# Replacements in a minibinder for 8-oxo-dGTP diphosphatase

Target, 8-oxo-dGTP diphosphatase: MKIIDVAVGVIKRDNQIFISKRADELHQGGLWEFPGGKVEQQETVEQATARELLEEIGIKVLEQSEFMLIEHDYGDKQVRLHIQLIDKFLNEPSGKEGQRTQWVAIENLHLLAFPAANKAIIEKLESVF

Starting binder: SEAEREIRETQEDIAEVERKLVEYVANAPDPNSPSVREMAQIMRDNIAFMMVILGKVQIELAILRAQ

Here is the predicted structure of the unmutated complex.
């Protein structure tokens, strides 16, 4: 069985969450998502989160914490989504890779279309904050 | 197929956000407030983007079926 670790950044400023969608992901149905990417060999989840957020949206992470772990079993592989809450960072986030981006209030996230895997993240955000 | 499933799921997502938009505006204490109008526009943009993606996937499927 192959294990794939993915870092996912939930960037929070006040009551708003930064969300994005990649323009080149035609087969994702145009859904909103959270920025992130694969955890590389020889890096921690925290390092991968910081690296991906700098590359994708141009922020420097100052503090992060574990928010959720979401696991998906695909038979021949297991994908683990490490959901990291980012509440202190430098720079204004933007779509540095050409993705569309938006700040959305936590109470309004459920009004937008997200992949099923991301809905649990939204539910927890609504319950905690 | 994967493309057919994505088309169906995208159509369902569009319908769901459309329903939520109607309810959001109808239930707002002040539907003309800047915050309500801003969120409604974000929802409309979400729908419009999904419709663009839906059209692209439908075209791809039609091309594959012609082969």
């Amino acid at each position: 069985m192959k294990i794939i670790d993915v870092a996912v950044g939930v960037i929070k400023r006040d009551n708003q969450i930064f969300i994005s969608k990649r323009a080149d992901e035609l087969h994702q149905g145009g859904l909103w998502e959270f920025p992130g990417g694969k955890v590389e060999q020889q890096e921690t989840v925290e390092q991968a989160t910081a690296r991906e957020l700098l590359e994708e949206i141009g922020i420097k992470v100052l503090e992060q914490s574990e928010f959720m772990l979401i696991e998906h079993d695909y038979g021949d592989k297991q994908v683990r989504l490490h959901i990291q809450l980012i509440d202190k960072f430098l720079n204004e986030p933007s779509g540095k890779e050409g993705q569309r981006t938006q700040w959305v209030a936590i109470e309004n996230l459920h009004l937008l279309a997200f992949p099923a895997a991301n809905k649990a993240i939204i539910e927890k955000l609504e319950s905690v904050f | 197929s994967e493309a057919e499933r994505e088309i169906r799921e995208t159509q369902e997502d569009i319908a769901e956000v459309e329903r939520k938009l109607v309810e959001y505006v109808a239930n707002a204490p002040d539907p003309n407030s800047p915050s309500v109008r801003e969120m409604a526009q974000i929802m409309r943009d979400n729908i419009a983007f999904m419709m663009v993606i839906l059209g692209k996937v439908q075209i791809e499927l039609a091309i594959l079926r012609a082969q």

All structures here are computer models, and the effects on binding are predicted from them rather than measured.

## Step 1: I53H

Q: Binder I53, on helix 2, rests against target G29. What happens with histidine in its place?

A: The result is a large predicted gain, and this becomes the working design. H53 still touches target G29 and adds a hydrogen bond to the backbone of target D24, while binder F49 picks up target W32. The loop's exposed backbone probably suits a ring that can both pack and hydrogen-bond.

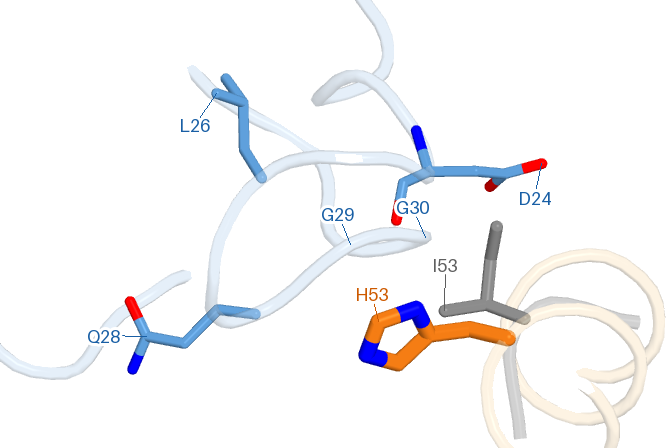
I53H, with the old side chain gray, the new one orange, and target residues including D24 and G29 blue. In every panel, a dashed line is a polar contact in that particular model; a bond that most other predictions lack is treated as absent in the text.

## Step 2: F49D and M50L

Q: On helix 2, binder F49 lies against target K21, G30, W32 and R100, and binder M50 against target L31 and A113. How do aspartate and leucine compare?

A: By the model, binding is more likely, so both are kept. D49 forms salt bridges with target K21 and R100, and L50 touches target G30. Binder H53 shifts its backbone hydrogen bond from target D24 to E25. Charge pairing plausibly helps, though neither replacement is tested alone here.

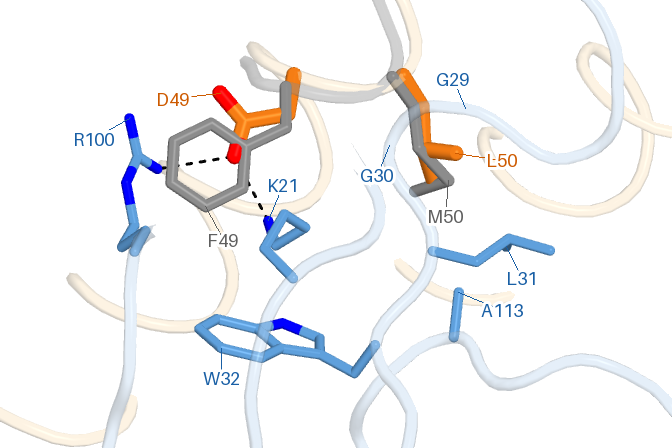
F49D and M50L among target K21, G30, L31 and R100.

## Step 3: I42F and D49I

Q: Binder I42, on helix 2, contacts target Q102 and L112, while D49 pairs with target K21 and R100. What do phenylalanine and isoleucine do there?

A: They bring a large predicted loss and are dropped. The model cannot place the binder reliably, so new contacts are unknown. Lost salt bridges or crowding at position 42 could be responsible.

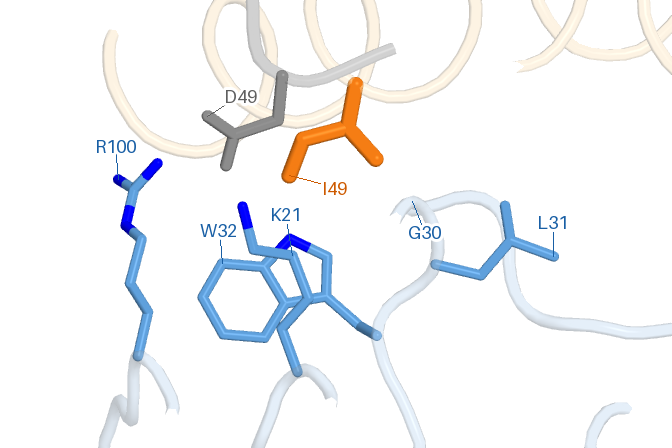
D49I near target K21, W32 and R100.

## Step 4: L50T

Q: Binder L50 sits against target G30. What comes of a smaller, polar threonine?

A: This variant is less likely to bind, by the model, and L50 stays. T50 touches target L31 instead. Binder D13 and V17 gain contacts, but binder E6 and N46 lose hydrogen bonds to the backbone of target Q28 and G30. Leucine may seat the binder better against this loop, and it generally favors a helix more than threonine does.

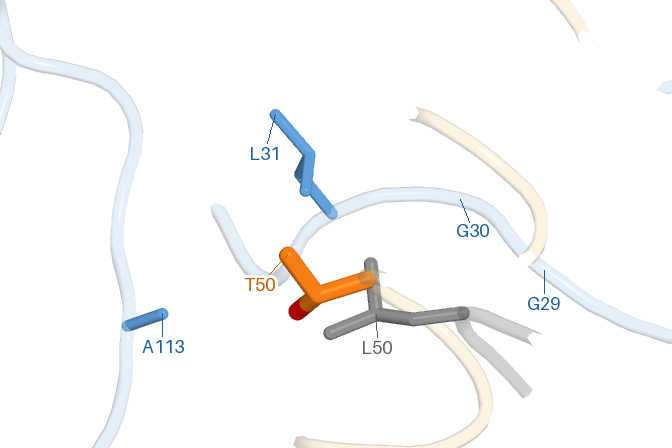
L50T beside target G30, L31 and A113.

## Step 5: A3L, I42L, M51K and E60A

Q: Binder A3 on helix 1 and M51 on helix 2 make no lasting target contact. I42 touches target Q102 and L112, and E60, late in helix 2, touches target L26. What if all four change?

A: A predicted gain carries all four into the working design. L3 and K51 stay off the interface, L42 retains target Q102, and binder A60 and V57 both meet target L26. Hydrophobic packing around that leucine may help, but no single replacement can take the credit.

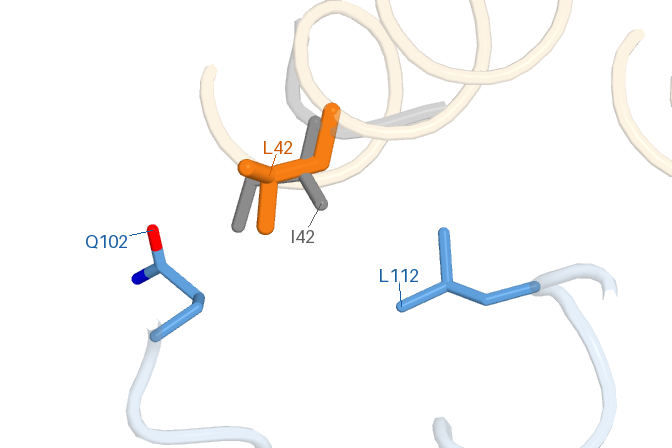
I42L with target Q102 and L112.

## Step 6: M43F and D49Y

Q: Binder M43, on helix 2, leans on target L111, and D49 bridges target K21 and R100. How do two aromatic rings fare?

A: The model finds binding far less likely, and the working design stands. No dependable arrangement emerges. Position 49 has already accommodated phenylalanine, so a ring alone is an incomplete explanation; lost charge pairing and bulk at 43 may combine.

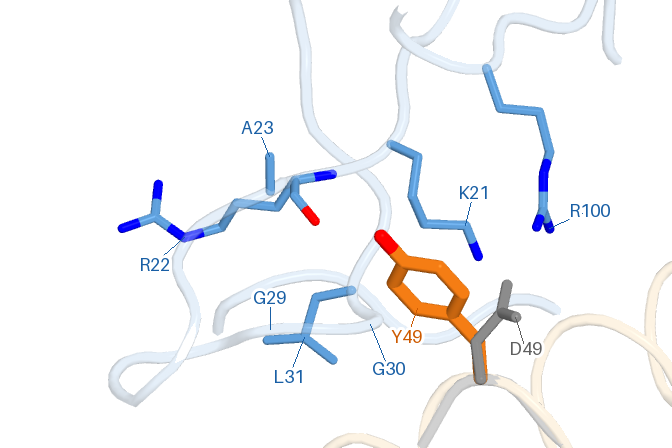
D49Y, overlaid on the earlier design's pose, near target K21, G30 and R100.

## Step 7: D45E, D49Q, H53Q and V57F

Q: Along helix 2, D45 grazes target R100, D49 holds its salt bridges, H53 hydrogen-bonds to the backbone of target E25 and G29, and V57 touches target L26. What follows from replacing them together?

A: The predicted loss is large, and none is kept. E45 pairs with target R100 and Q49 hydrogen-bonds to target K21, but Q53 only brushes the loop and F57 has no consistent partner. Binder E6 and L50 also lose loop contacts. A looser hold on the loop probably outweighs the new bonds.

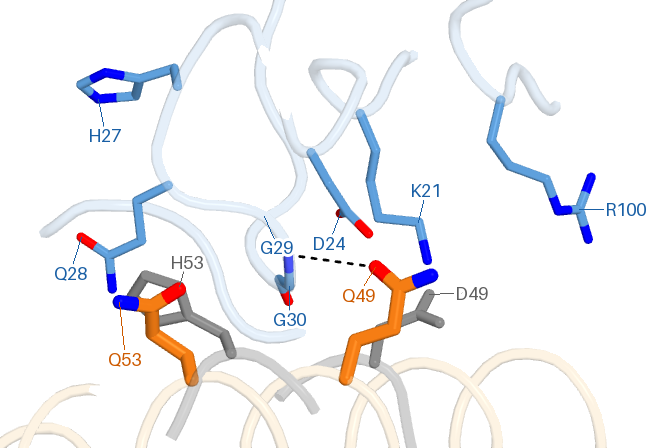
H53Q and D49Q with target K21, Q28, G29 and R100.

## Step 8: D49S

Q: Binder D49 pairs with target K21 and R100. What does serine do as the only replacement?

A: Predicted binding is about the same, and D49 remains. S49 hydrogen-bonds to target K21 and D24, and binder D45 takes over the bridge to target R100, although H53 loses its backbone bonds. The charge at 49 seems dispensable when other polar contacts compensate.

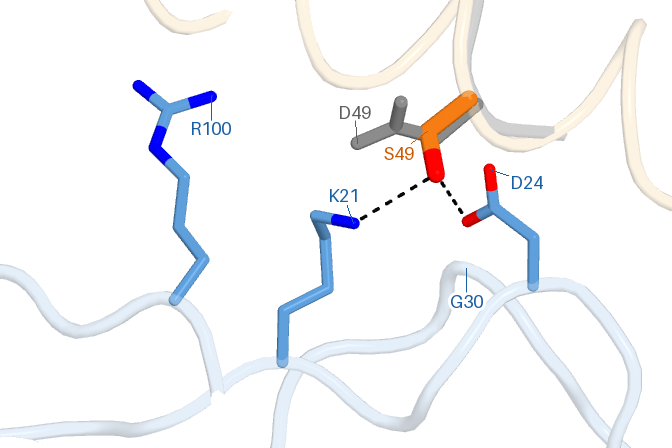
D49S near target K21, D24 and R100.

## Step 9: M39E and D49L

Q: Binder M39, on helix 2, nestles against target N108, L111 and L112, while D49 faces target K21 and R100. What if the first becomes acidic and the second hydrophobic?

A: The pair is set aside after a large predicted loss. With no trustworthy placement, the cause is uncertain, but both look mismatched: a charge among leucines, and a leucine between charges.

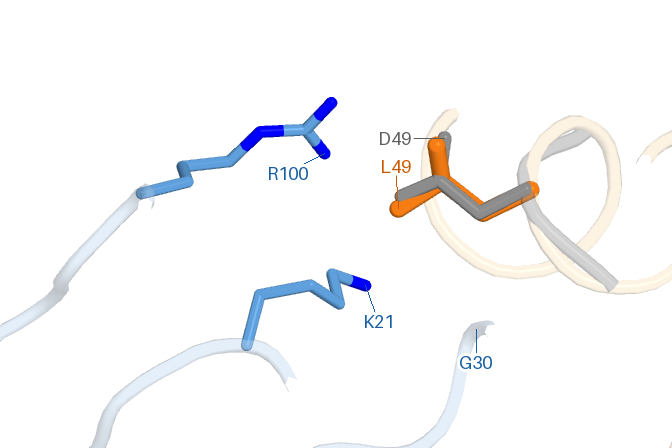
D49L, superimposed on the earlier design's pose, with target K21, G30 and R100.

## Step 10: N46L and H53I

Q: Binder N46, midway along helix 2, hydrogen-bonds to the backbone of target G30 and A113, and H53 to that of target E25 and G29. How do leucine and isoleucine compare?

A: By the model, this binder is far less likely to bind, and neither is adopted. Its position on the target is unresolved. Neither side chain can hydrogen-bond, and since the starting design docks with I53, removing both anchors together may be the problem.

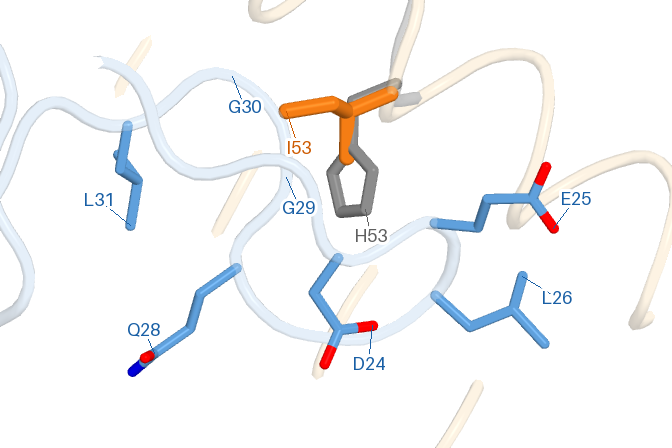
H53I, laid onto the earlier design's pose, beside target E25, L26 and G29.

## Step 11: D49W and H53T

Q: Binder D49 bridges target K21 and R100, and H53 contacts target E25, L26 and G29. What do tryptophan and threonine bring?

A: They give a predicted loss, leaving the working design unchanged. W49 spreads over target K21, G30, W32 and R100, and T53 keeps only target G29, including its hydrogen bond. Binder D45 pairs with target R100, but the new contacts apparently fall short of those given up.

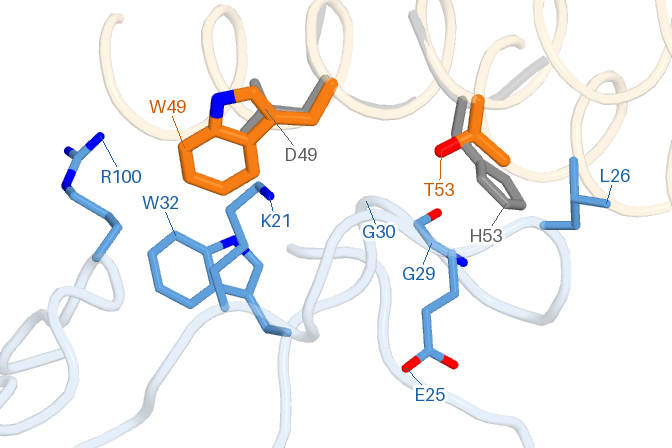
H53T and D49W among target K21, G29, W32 and R100.

## Step 12: M43R, D49L, H53R and K56H

Q: On helix 2, M43 touches target L111, D49 pairs with target K21 and R100, H53 bonds to target E25 and G29, and K56 skims target E25 and L26. What is the combined effect of replacing them?

A: Binding becomes far less likely, by the model, and all four are discarded. There is no reliable complex to inspect. Adding two arginines while removing an acid may disfavor approach to the target's positive patch.

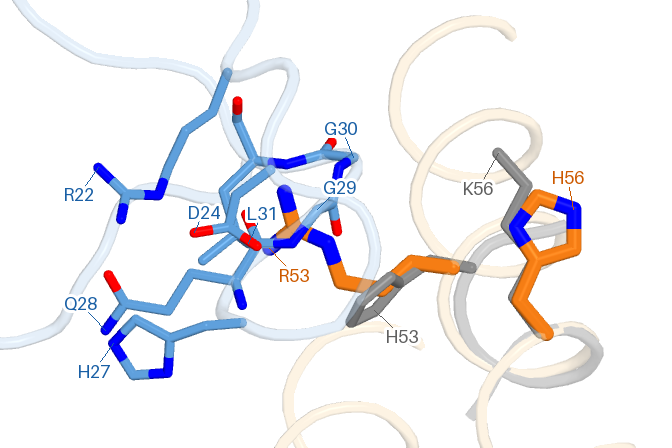
H53R and K56H, overlaid on the earlier design's pose, near target D24, H27 and G29.

## Step 13: D13N and N46Q

Q: Binder D13, on helix 1, lightly brushes target L31 and A113. N46 bonds to target G30 and A113 and touches L112. What happens with asparagine at 13 and glutamine at 46?

A: The prediction hardly moves, and neither is carried forward. N13 rests on target A113. Q46 keeps both backbone hydrogen bonds and lies against target W32 and A113, suggesting that the amide matters more than its exact reach.

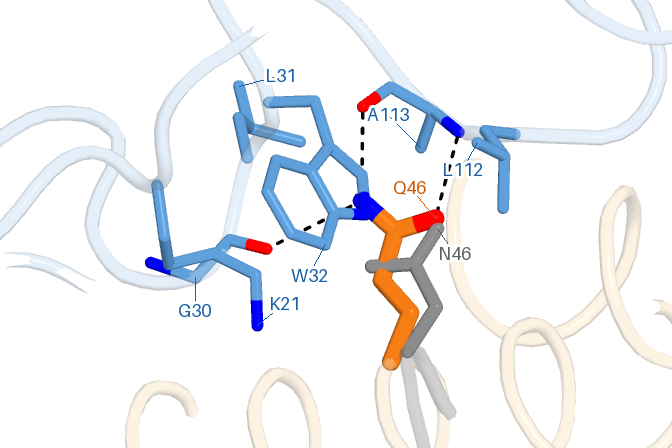
N46Q with target G30, W32 and A113.

## Step 14: Q58K

Q: Binder Q58, on helix 2, has no regular target partner. What does lysine do here?

A: Predicted binding is essentially unchanged, so Q58 stays. K58 finds no partner either, which probably explains the result.

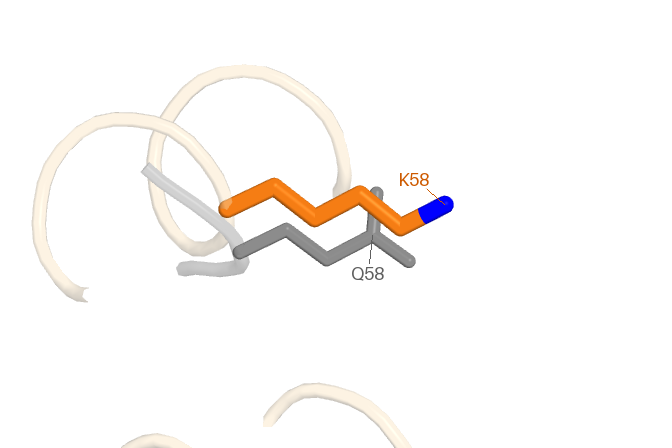
Q58K, with no target residue near enough to draw.

## Step 15: E16I and D49R

Q: Binder E16, on helix 1, just reaches target K119, and D49 pairs with target K21 and R100. How do isoleucine and arginine fare?

A: A large predicted loss rules out the pair. I16 makes no lasting contact. R49 touches target W32 but brings its positive charge against target K21 and R100. Repulsion is the likely cause, though E16I may contribute.

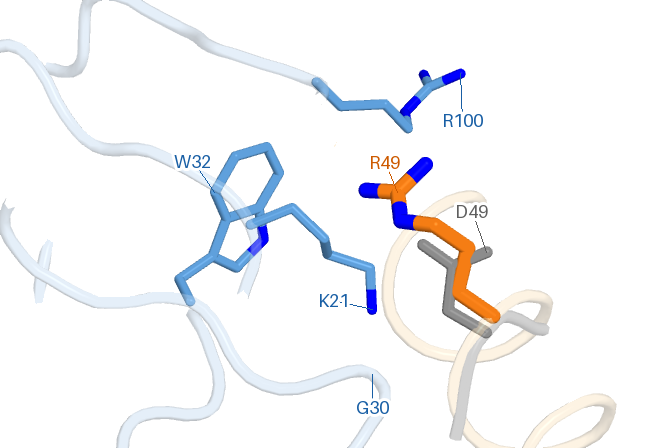
D49R beside target K21, W32 and R100.

## Step 16: E16D, N46Q, H53Y and I59V

Q: Binder E16 grazes target K119, N46 bonds to target G30 and A113, and H53 to target E25 and G29. I59, on helix 2, is off the interface. What do these four replacements yield?

A: By the model, binding is about as likely as before, and the working design is retained. D16 and V59 lack stable contacts, and Q46 again keeps both bonds. Y53 hydrogen-bonds to the backbone of target Q28 and covers Q28 and G29, while binder V57 and A60 leave target L26. Tyrosine may stand in for histidine as another polar ring.

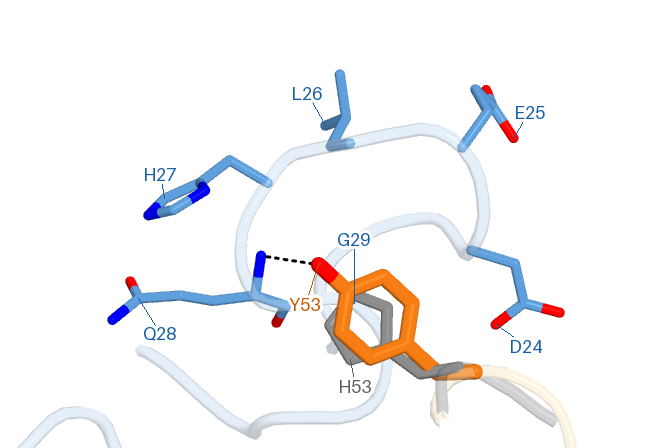
H53Y with target L26, Q28 and G29.

## The resulting design

The best design overall carries I53H, F49D, M50L, A3L, I42L, M51K and E60A, a large predicted gain over the start, with a confidently modelled interface.

Final binder: SELEREIRETQEDIAEVERKLVEYVANAPDPNSPSVREMAQLMRDNIADLKVHLGKVQIALAILRAQ

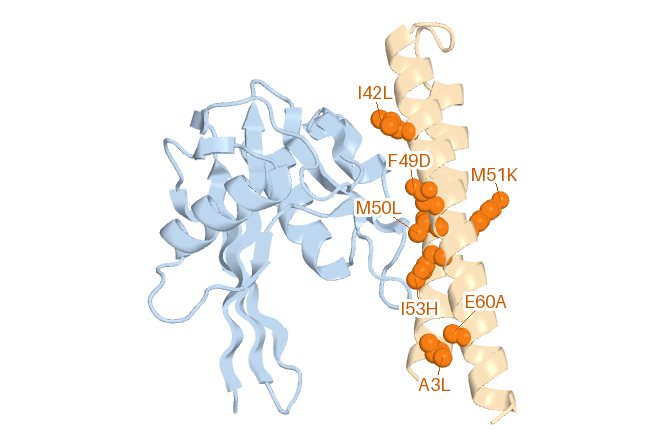
The final complex, with the target pale blue, the binder pale orange, and side chains that differ from the start as orange spheres.

## What this target wants from a binder

The predictions favor a helix 2 that hydrogen-bonds to the target's loop backbone. Histidine at binder position 53 has the clearest support, and tyrosine is tolerated in combination. Position 46 suits an amide linking target G30 and A113. Position 49, facing target K21 and R100, does best with a small acidic or polar residue, aspartate or serine.

Hydrophobic contacts surround these anchors in the favored model. Binder M39 and M43 cover target L111, L42 meets target Q102, L50 lies on target G30 and L31, and V57 and A60 flank target L26. From helix 1, E6 and K20 bond to the backbone of target Q28 and H110, while V17 and Y24 touch target A113 and L111, respectively.

The predictions disfavor threonine at binder position 50. They also argue against positive or hydrophobic residues at 49, charges at 39 or 43, and stripping the hydrogen bonds from 46 and 53, although these warnings rest on replacements made in combination.